Researcher: A loop proline sits at the heart of this site on the KH-like domain of the GTPase Der from Flavobacterium johnsoniae. How does the nanobody meet it?

Target: QRISTSKFNEYMLKVIEAYPPPAMKGKYVKIKYCMQLPTQTPQFVFFANLPQYVKEPYKRYLENKIRDNWDFAGVPIDIYIREK

Starting nanobody: QWQLVESGGGLVQAGGSLRLSCTASGFTFSDYNMGWYRQTAGNEREWVAFILTNGIIVYADSVKGRFTISRDNAKNTVYLQMNSLKPEDTAVYYCAAWTEEDNRPSHWGQGTPVTVSS

Predicted complex (target, then binder):
Amino acid sequence: QRISTSKFNEYMLKVIEAYPPPAMKGKYVKIKYCMQLPTQTPQFVFFANLPQYVKEPYKRYLENKIRDNWDFAGVPIDIYIREK
Amino acid sequence: QWQLVESGGGLVQAGGSLRLSCTASGFTFSDYNMGWYRQTAGNEREWVAFILTNGIIVYADSVKGRFTISRDNAKNTVYLQMNSLKPEDTAVYYCAAWTEEDNRPSHWGQGTPVTVSS
């Protein structure tokens, strides 16, 4: 399934606002842009100011929310966190 | 008709550098996201680096810190600077273009082979 960048941002940025990444060592992690990559398998990138502080539990949360809104049953999803 | 033409591939020793270029024609270059993919024999093409129209750049983990993608809209050209090359970087490298509407490459180049010897 291919998700337009505008649809993906509209949904996922609300998801992130509702439950933001945990602050780490007094620093706030912000994610303000995301997209599906143009790849054969489902791969998504989220752009953060401090990508090193986005840990596996939060990536799991993002994956679960993606699967809640779009059908990827039985298909592995890859999530990348990158610095903007 | 659109065209993407890659150049700059070749044979290089491990640790060396190459610069790939991809020159576009027949479409409005500045409206397209550009990317590099690579393919080894018997495998699917895998993404390497993307540069979006809004300036966002994304690298695959395997090349991050070694490769740099850039574009020059005045020359209708996207570049891939490949440093610290490893034998596992050996592949045919393809230039690709897409718009946000498709989110899938609609334009592909013919490929330029890169061989990294140990």

Modeller: With each chain numbered sequentially, that is target Pro38. Binder Phe50, Trp98 and Pro105 rest against it, and binder Tyr37 hydrogen-bonds to its backbone. However plausible, all these structures and binding effects are computed, not measured.

Researcher: In CDR2, Ile56 lies against target Tyr33 and Phe47. In CDR3, Asn103 hydrogen-bonds to target Arg2, Ile3 and Gln36. How's binding affected by Ile56Gln/Asn103Tyr?

Modeller: Negatively, in the prediction. No reliable pose emerges. Either losing a hydrophobic side chain or replacing a compact hydrogen-bonding one could be responsible.

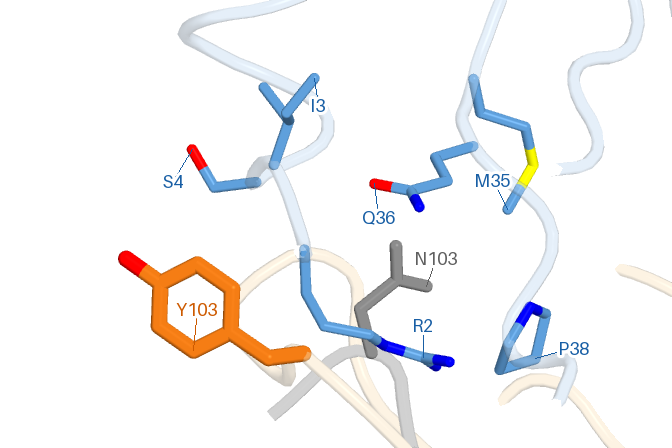
Asn103Tyr near target Arg2, Ile3 and Gln36, with the old side chain gray, the new one orange and target residues blue. Here and below, any dashes link polar atoms that lie close in one sampled model; a bond that most other predictions lack is treated as absent in the text.

Researcher: CDR2's Val58 touches target Phe47, and CDR3's Arg104 touches target Arg2. Would Val58Leu/Arg104Ile strengthen the grip?

Modeller: No, predicted binding stays roughly where it was. Leu58 also reaches target Val45, while Ile104 only grazes target Pro38, so a gain and a loss may cancel. The start remains the incumbent, the best design so far and the base for each mutant.

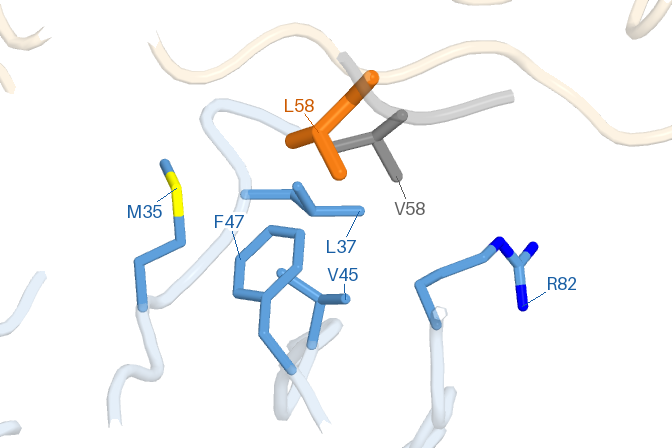
Val58Leu beside target Val45 and Phe47.

Researcher: CDR2's Asn54 brushes target Tyr33, and CDR3's Pro105 sits against target Pro38. Would Asn54Leu/Pro105Gln help or hurt?

Modeller: Hurt, by the prediction. The pose is uncertain, but glutamine may lose both proline's ring contact and its restraint on the loop.

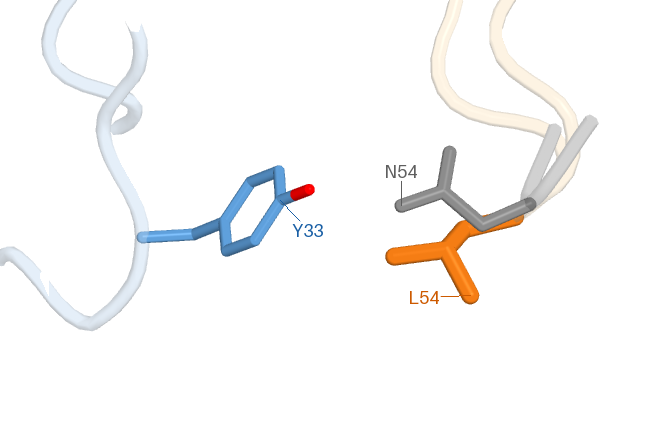
Asn54Leu beside target Tyr33.

Researcher: Val58 meets target Phe47, and CDR3's Trp98 meets target Pro38. What does Val58Trp/Trp98Leu do to binding?

Modeller: It is predicted to weaken it. Without a dependable pose, crowding at 58 and lost aromatic surface at 98 are both possible causes.

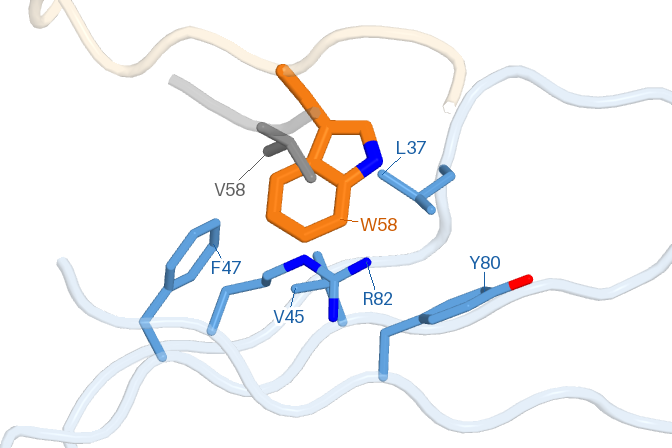
Val58Trp among target Leu37, Val45 and Phe47.

Researcher: Would Asn54Ile/Arg104Thr tighten the hold, replacing the residues next to target Tyr33 and Arg2?

Modeller: No, the computed grip loosens. The mutant has no clear placement, so contacts don't explain why.

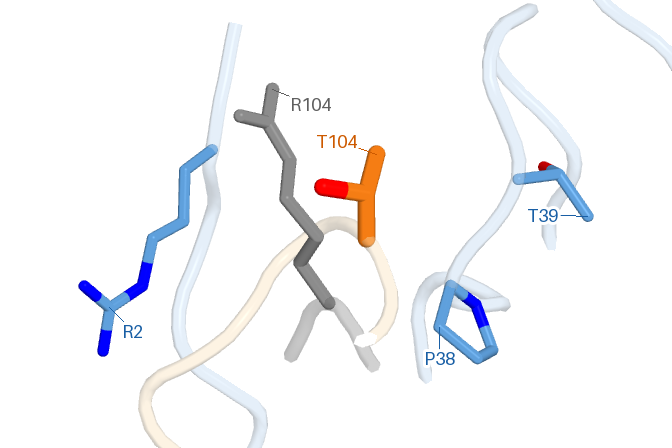
Arg104Thr near target Arg2, Pro38 and Thr39.

Researcher: CDR2's Phe50 covers target Leu37 and Pro38, and Asn103 bonds to the backbone of target Ile3 and Gln36. Does Phe50Tyr/Asn103His help or hurt?

Modeller: It hurts predicted binding badly, leaving the pose unresolved. A hydroxyl may suit that hydrophobic patch poorly, or histidine may miss asparagine's bonding geometry.

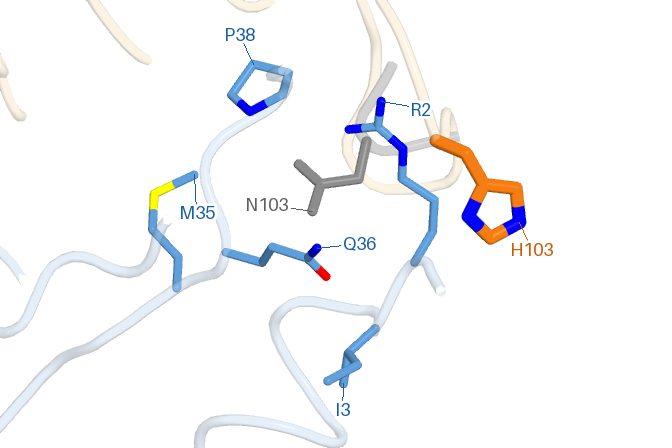
Asn103His laid onto the earlier design's pose, near target Arg2, Ile3 and Gln36.

Researcher: Asn54 skims target Tyr33, and CDR3's Glu100 hydrogen-bonds to Thr5 in a target helix. How's binding affected by Asn54Thr/Glu100Asp?

Modeller: Negatively, as modelled. No trustworthy structure shows why, and neither change can be blamed alone.

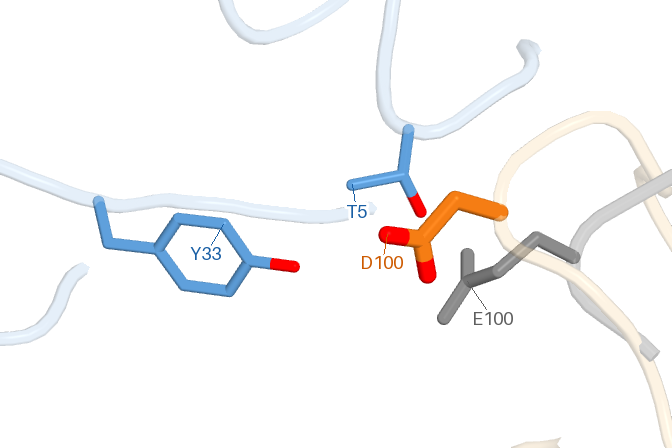
Glu100Asp with target Thr5 and Tyr33.

Researcher: Would Asn54Ile/Arg104Ser strengthen binding, again at the contacts with target Tyr33 and Arg2?

Modeller: No, it weakens the predicted grip, with no settled pose. This echoes Asn54Ile/Arg104Thr, so the cost could lie with the shared isoleucine or a small polar residue at 104.

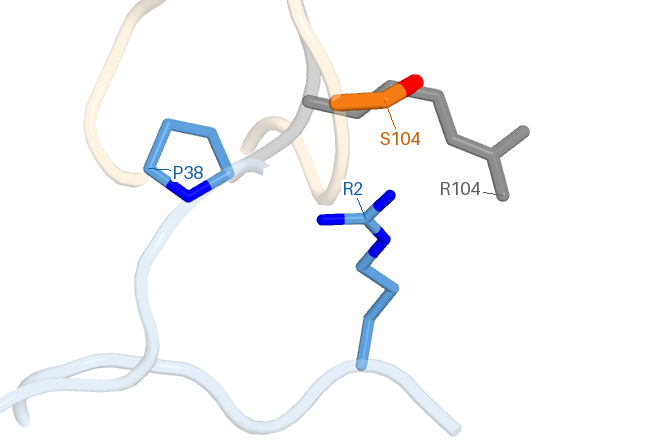
Arg104Ser laid onto the earlier design's pose, near target Arg2 and Pro38.

Researcher: Glu100 bonds to target Thr5, and Asn103 to target Arg2, Ile3 and Gln36. Would Glu100Tyr/Asn103Ile help or hurt?

Modeller: It is expected to hurt greatly. The pose is unreliable, but isoleucine's side chain cannot hydrogen-bond, and tyrosine may be too bulky at 100.

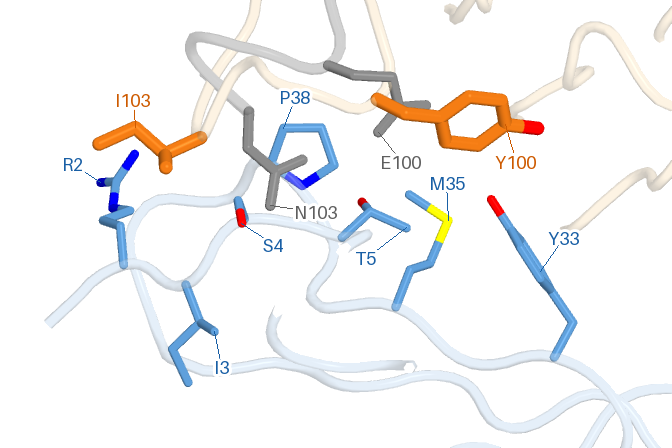
Asn103Ile and Glu100Tyr near target Arg2, Ile3, Thr5 and Tyr33.

Researcher: How does binding respond to Val58Ala/Glu100Arg, at the contacts with target Phe47 and Thr5?

Modeller: Very negatively, in the prediction, and no firm pose appears. Alanine probably leaves hydrophobic surface uncovered, while arginine reverses the charge at 100.

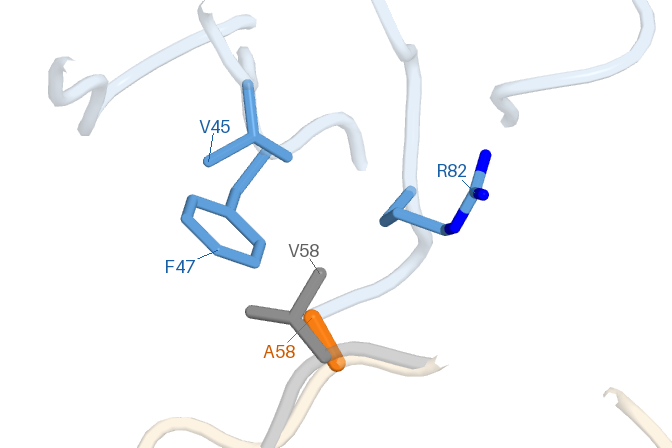
Val58Ala laid onto the earlier design's pose, beside target Val45, Phe47 and Arg82.

Researcher: Asn54 just reaches target Tyr33, and Trp98 leans on target Pro38. Would Asn54Val/Trp98Phe strengthen the grip?

Modeller: No, modelled binding is about the same. Val54 settles against target Tyr33, Phe98 keeps the proline contact, and Glu100 rearranges its bonding to target Thr5. A smaller aromatic ring seems adequate at 98, though valine could be compensating.

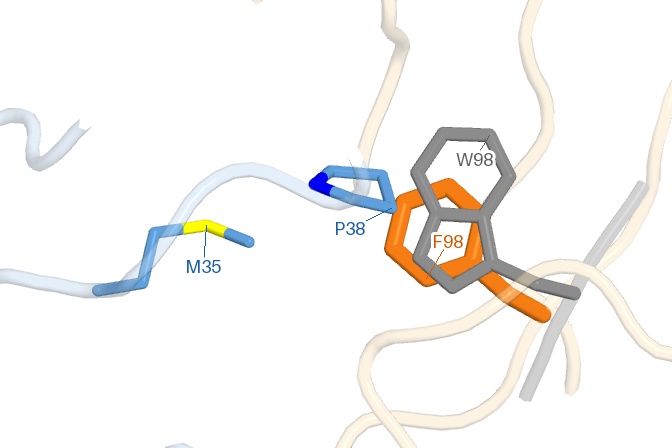
Trp98Phe beside target Met35 and Pro38.

Researcher: Val58 and Pro105 rest on target Phe47 and Pro38, respectively. Would Val58Asp/Pro105Arg help or hurt?

Modeller: Hurt severely, according to the prediction. There is no credible pose, but both changes bring charge to nonpolar contacts, where shedding water is probably costly.

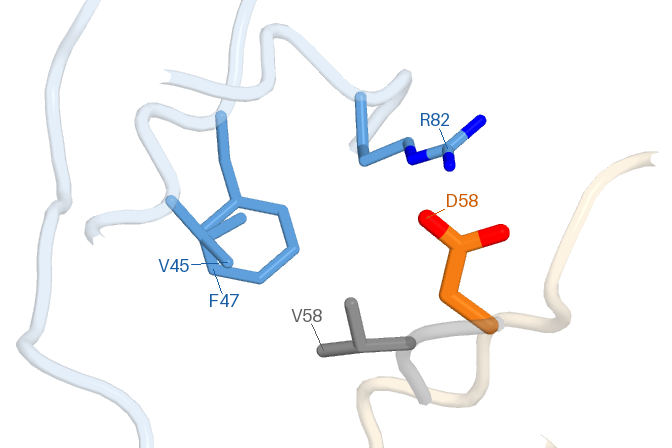
Val58Asp near target Val45, Phe47 and Arg82.

Researcher: How's binding affected by Asn54Thr/Arg104Ile, replacing the neighbours of target Tyr33 and Arg2?

Modeller: It isn't, really, as computed. Neither new residue keeps a stable contact, though Asn103 now leans on target Arg2. That suggests the old side chains contribute little.

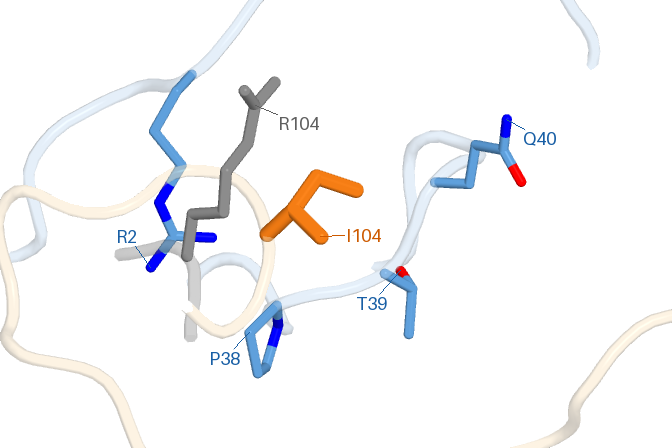
Arg104Ile near target Arg2, Pro38, Thr39 and Gln40.

Researcher: The incumbent still has Val58 on target Phe47 and Arg104 on target Arg2. Would Val58Leu/Arg104Trp strengthen the grip?

Modeller: Yes, predicted binding strengthens greatly, and this mutant becomes the incumbent. Leu58 stays on target Phe47, while Trp104 spans target Arg2, Pro38 and Thr39. Elsewhere, binder Glu44 meets target Gln40, and hydrogen bonds to target Gln43 and Arg82 disappear. Val58Leu/Arg104Ile differs only at 104, which points to tryptophan. Its broad ring probably covers arginine and proline together without charge repulsion.

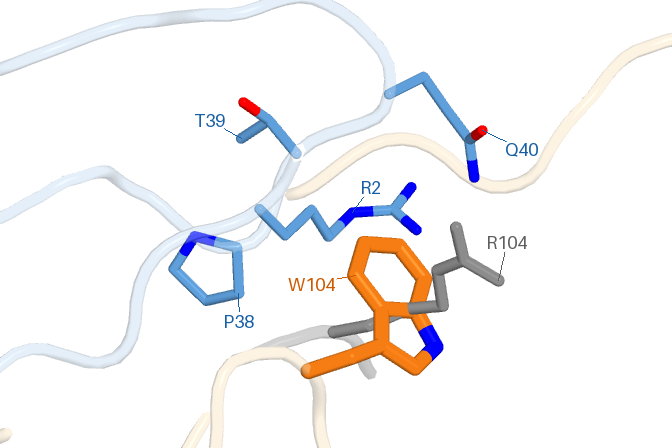
Arg104Trp with target Arg2, Pro38, Thr39 and Gln40.

Researcher: Now Leu58 touches target Phe47, and Glu100 bonds to target Thr5, Ser6 and Tyr33. Would Leu58Met/Glu100Asp help or hurt?

Modeller: Help, in the prediction, and both changes carry forward. Met58 reaches target Leu37, Val45 and Phe47, and Asp100 keeps glutamate's contacts, although binder Tyr37 loses its bond to target Pro38. Flexible methionine may fit the patch better, but its share isn't isolated.

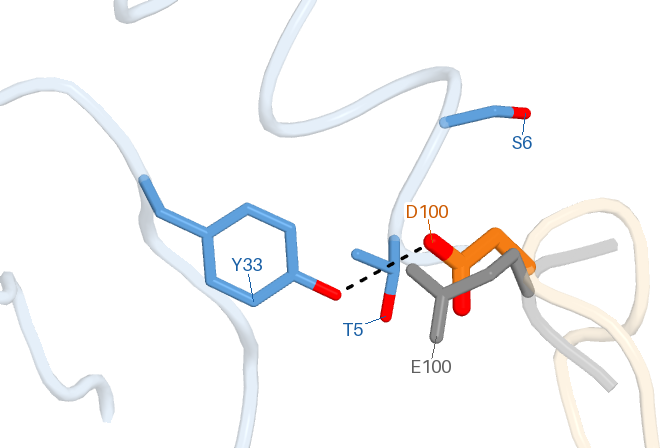
Glu100Asp beside target Thr5, Ser6 and Tyr33.

Researcher: In this incumbent, CDR3's Asp102 grazes target Ser4 and Thr5, and Trp104 lies against target Arg2. How's binding affected by Asp102Thr/Trp104Arg?

Modeller: Negatively, as modelled, so the incumbent stays. Thr102 makes a backbone hydrogen bond with target Thr5, but Arg104 finds no lasting contact. Losing the aromatic ring is the likelier cause.

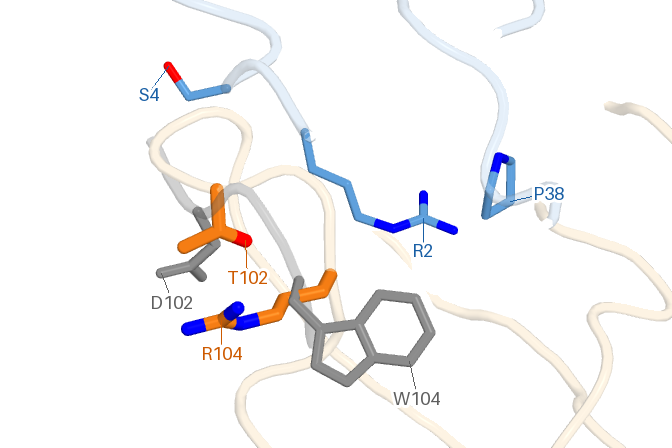
Asp102Thr and Trp104Arg near target Arg2, Ser4 and Pro38.

Researcher: CDR2's Leu52 rests on target Met35, and Asp102 still skims target Ser4 and Thr5. Would Leu52Tyr/Asp102Thr strengthen the hold?

Modeller: Yes, it strengthens predicted binding and becomes the incumbent. Tyr52 stays on target Met35, and Thr102 brushes target Arg2. Binder Tyr37 regains its bond, while binder Ile57 and Met58 engage target Arg82. An aromatic ring may suit methionine's sulfur, but either change could drive the gain.

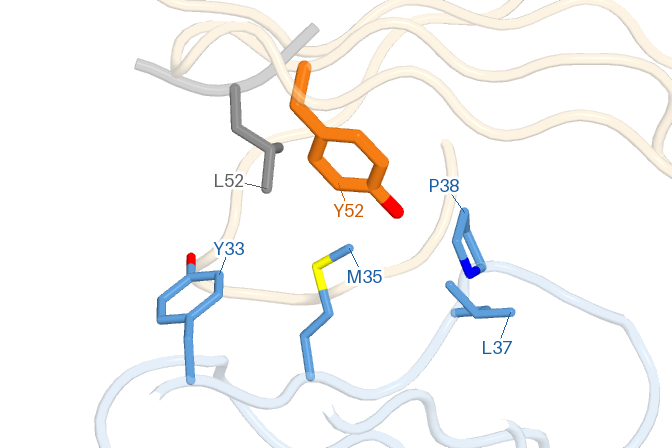
Leu52Tyr among target Tyr33, Met35, Leu37 and Pro38.

Researcher: Asn54 and Thr102 only lightly touch target Tyr33 and Arg2, respectively. Would Asn54Tyr/Thr102Pro help or hurt?

Modeller: Hurt, by a large predicted margin. Tyr54 lies against target Tyr33 and Met35, and binder Glu101 bonds to target Ser4. However, hydrogen bonds from Ile57 to target Arg82 and from Asn103 to target Thr5 vanish, and binder Lys64 nears that arginine's like charge. Proline may distort CDR3, or tyrosine may shift the binder.

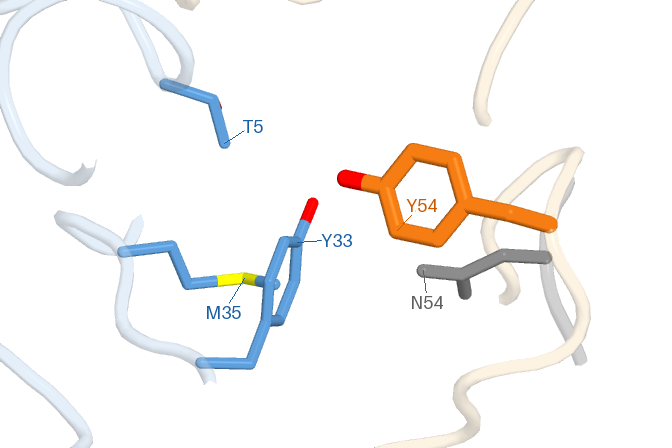
Asn54Tyr near target Thr5, Tyr33 and Met35.

Researcher: Which design ranks highest overall?

Modeller: The one with Leu52Tyr/Val58Met/Glu100Asp/Asp102Thr/Arg104Trp. It is predicted to bind far better than the start, with a confidently modelled interface.

Its sequence: QWQLVESGGGLVQAGGSLRLSCTASGFTFSDYNMGWYRQTAGNEREWVAFIYTNGIIMYADSVKGRFTISRDNAKNTVYLQMNSLKPEDTAVYYCAAWTDETNWPSHWGQGTPVTVSS

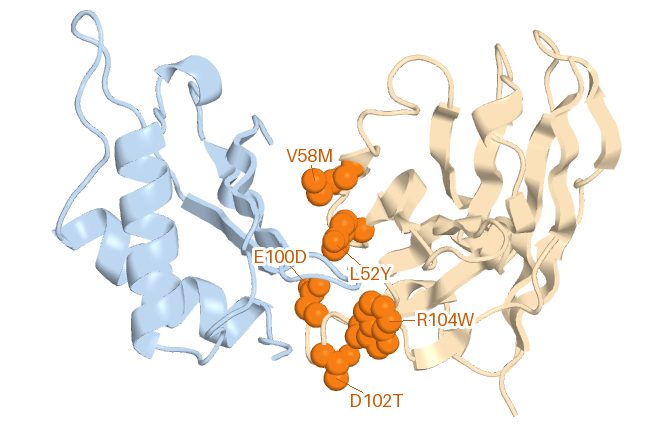
The whole final complex, with the target pale blue, the binder pale orange and side chains that differ from the start as orange spheres.

Researcher: So what does this target want from a binder?

Modeller: The predictions favor rings around target Pro38: binder Phe50, an aromatic at 98 and, most clearly, tryptophan at 104. Framework Tyr37 and Trp47 hold the same target loop. Along the target's strands, they favor hydrophobic cover from binder Tyr52, Ile56 and Met58, with Ile57's backbone bonding to target Arg82. Near target Ile3 and Thr5, they favor binder Asn103 and an acidic residue at 100, though aspartate appears in both a gain and a loss.

They disfavor mutants with tiny, charged or very bulky residues at 58, small polar ones at 104, proline at 102, or replacements for Asn103 or Pro105. Each of those changes comes paired with another, so these cautions are inferences.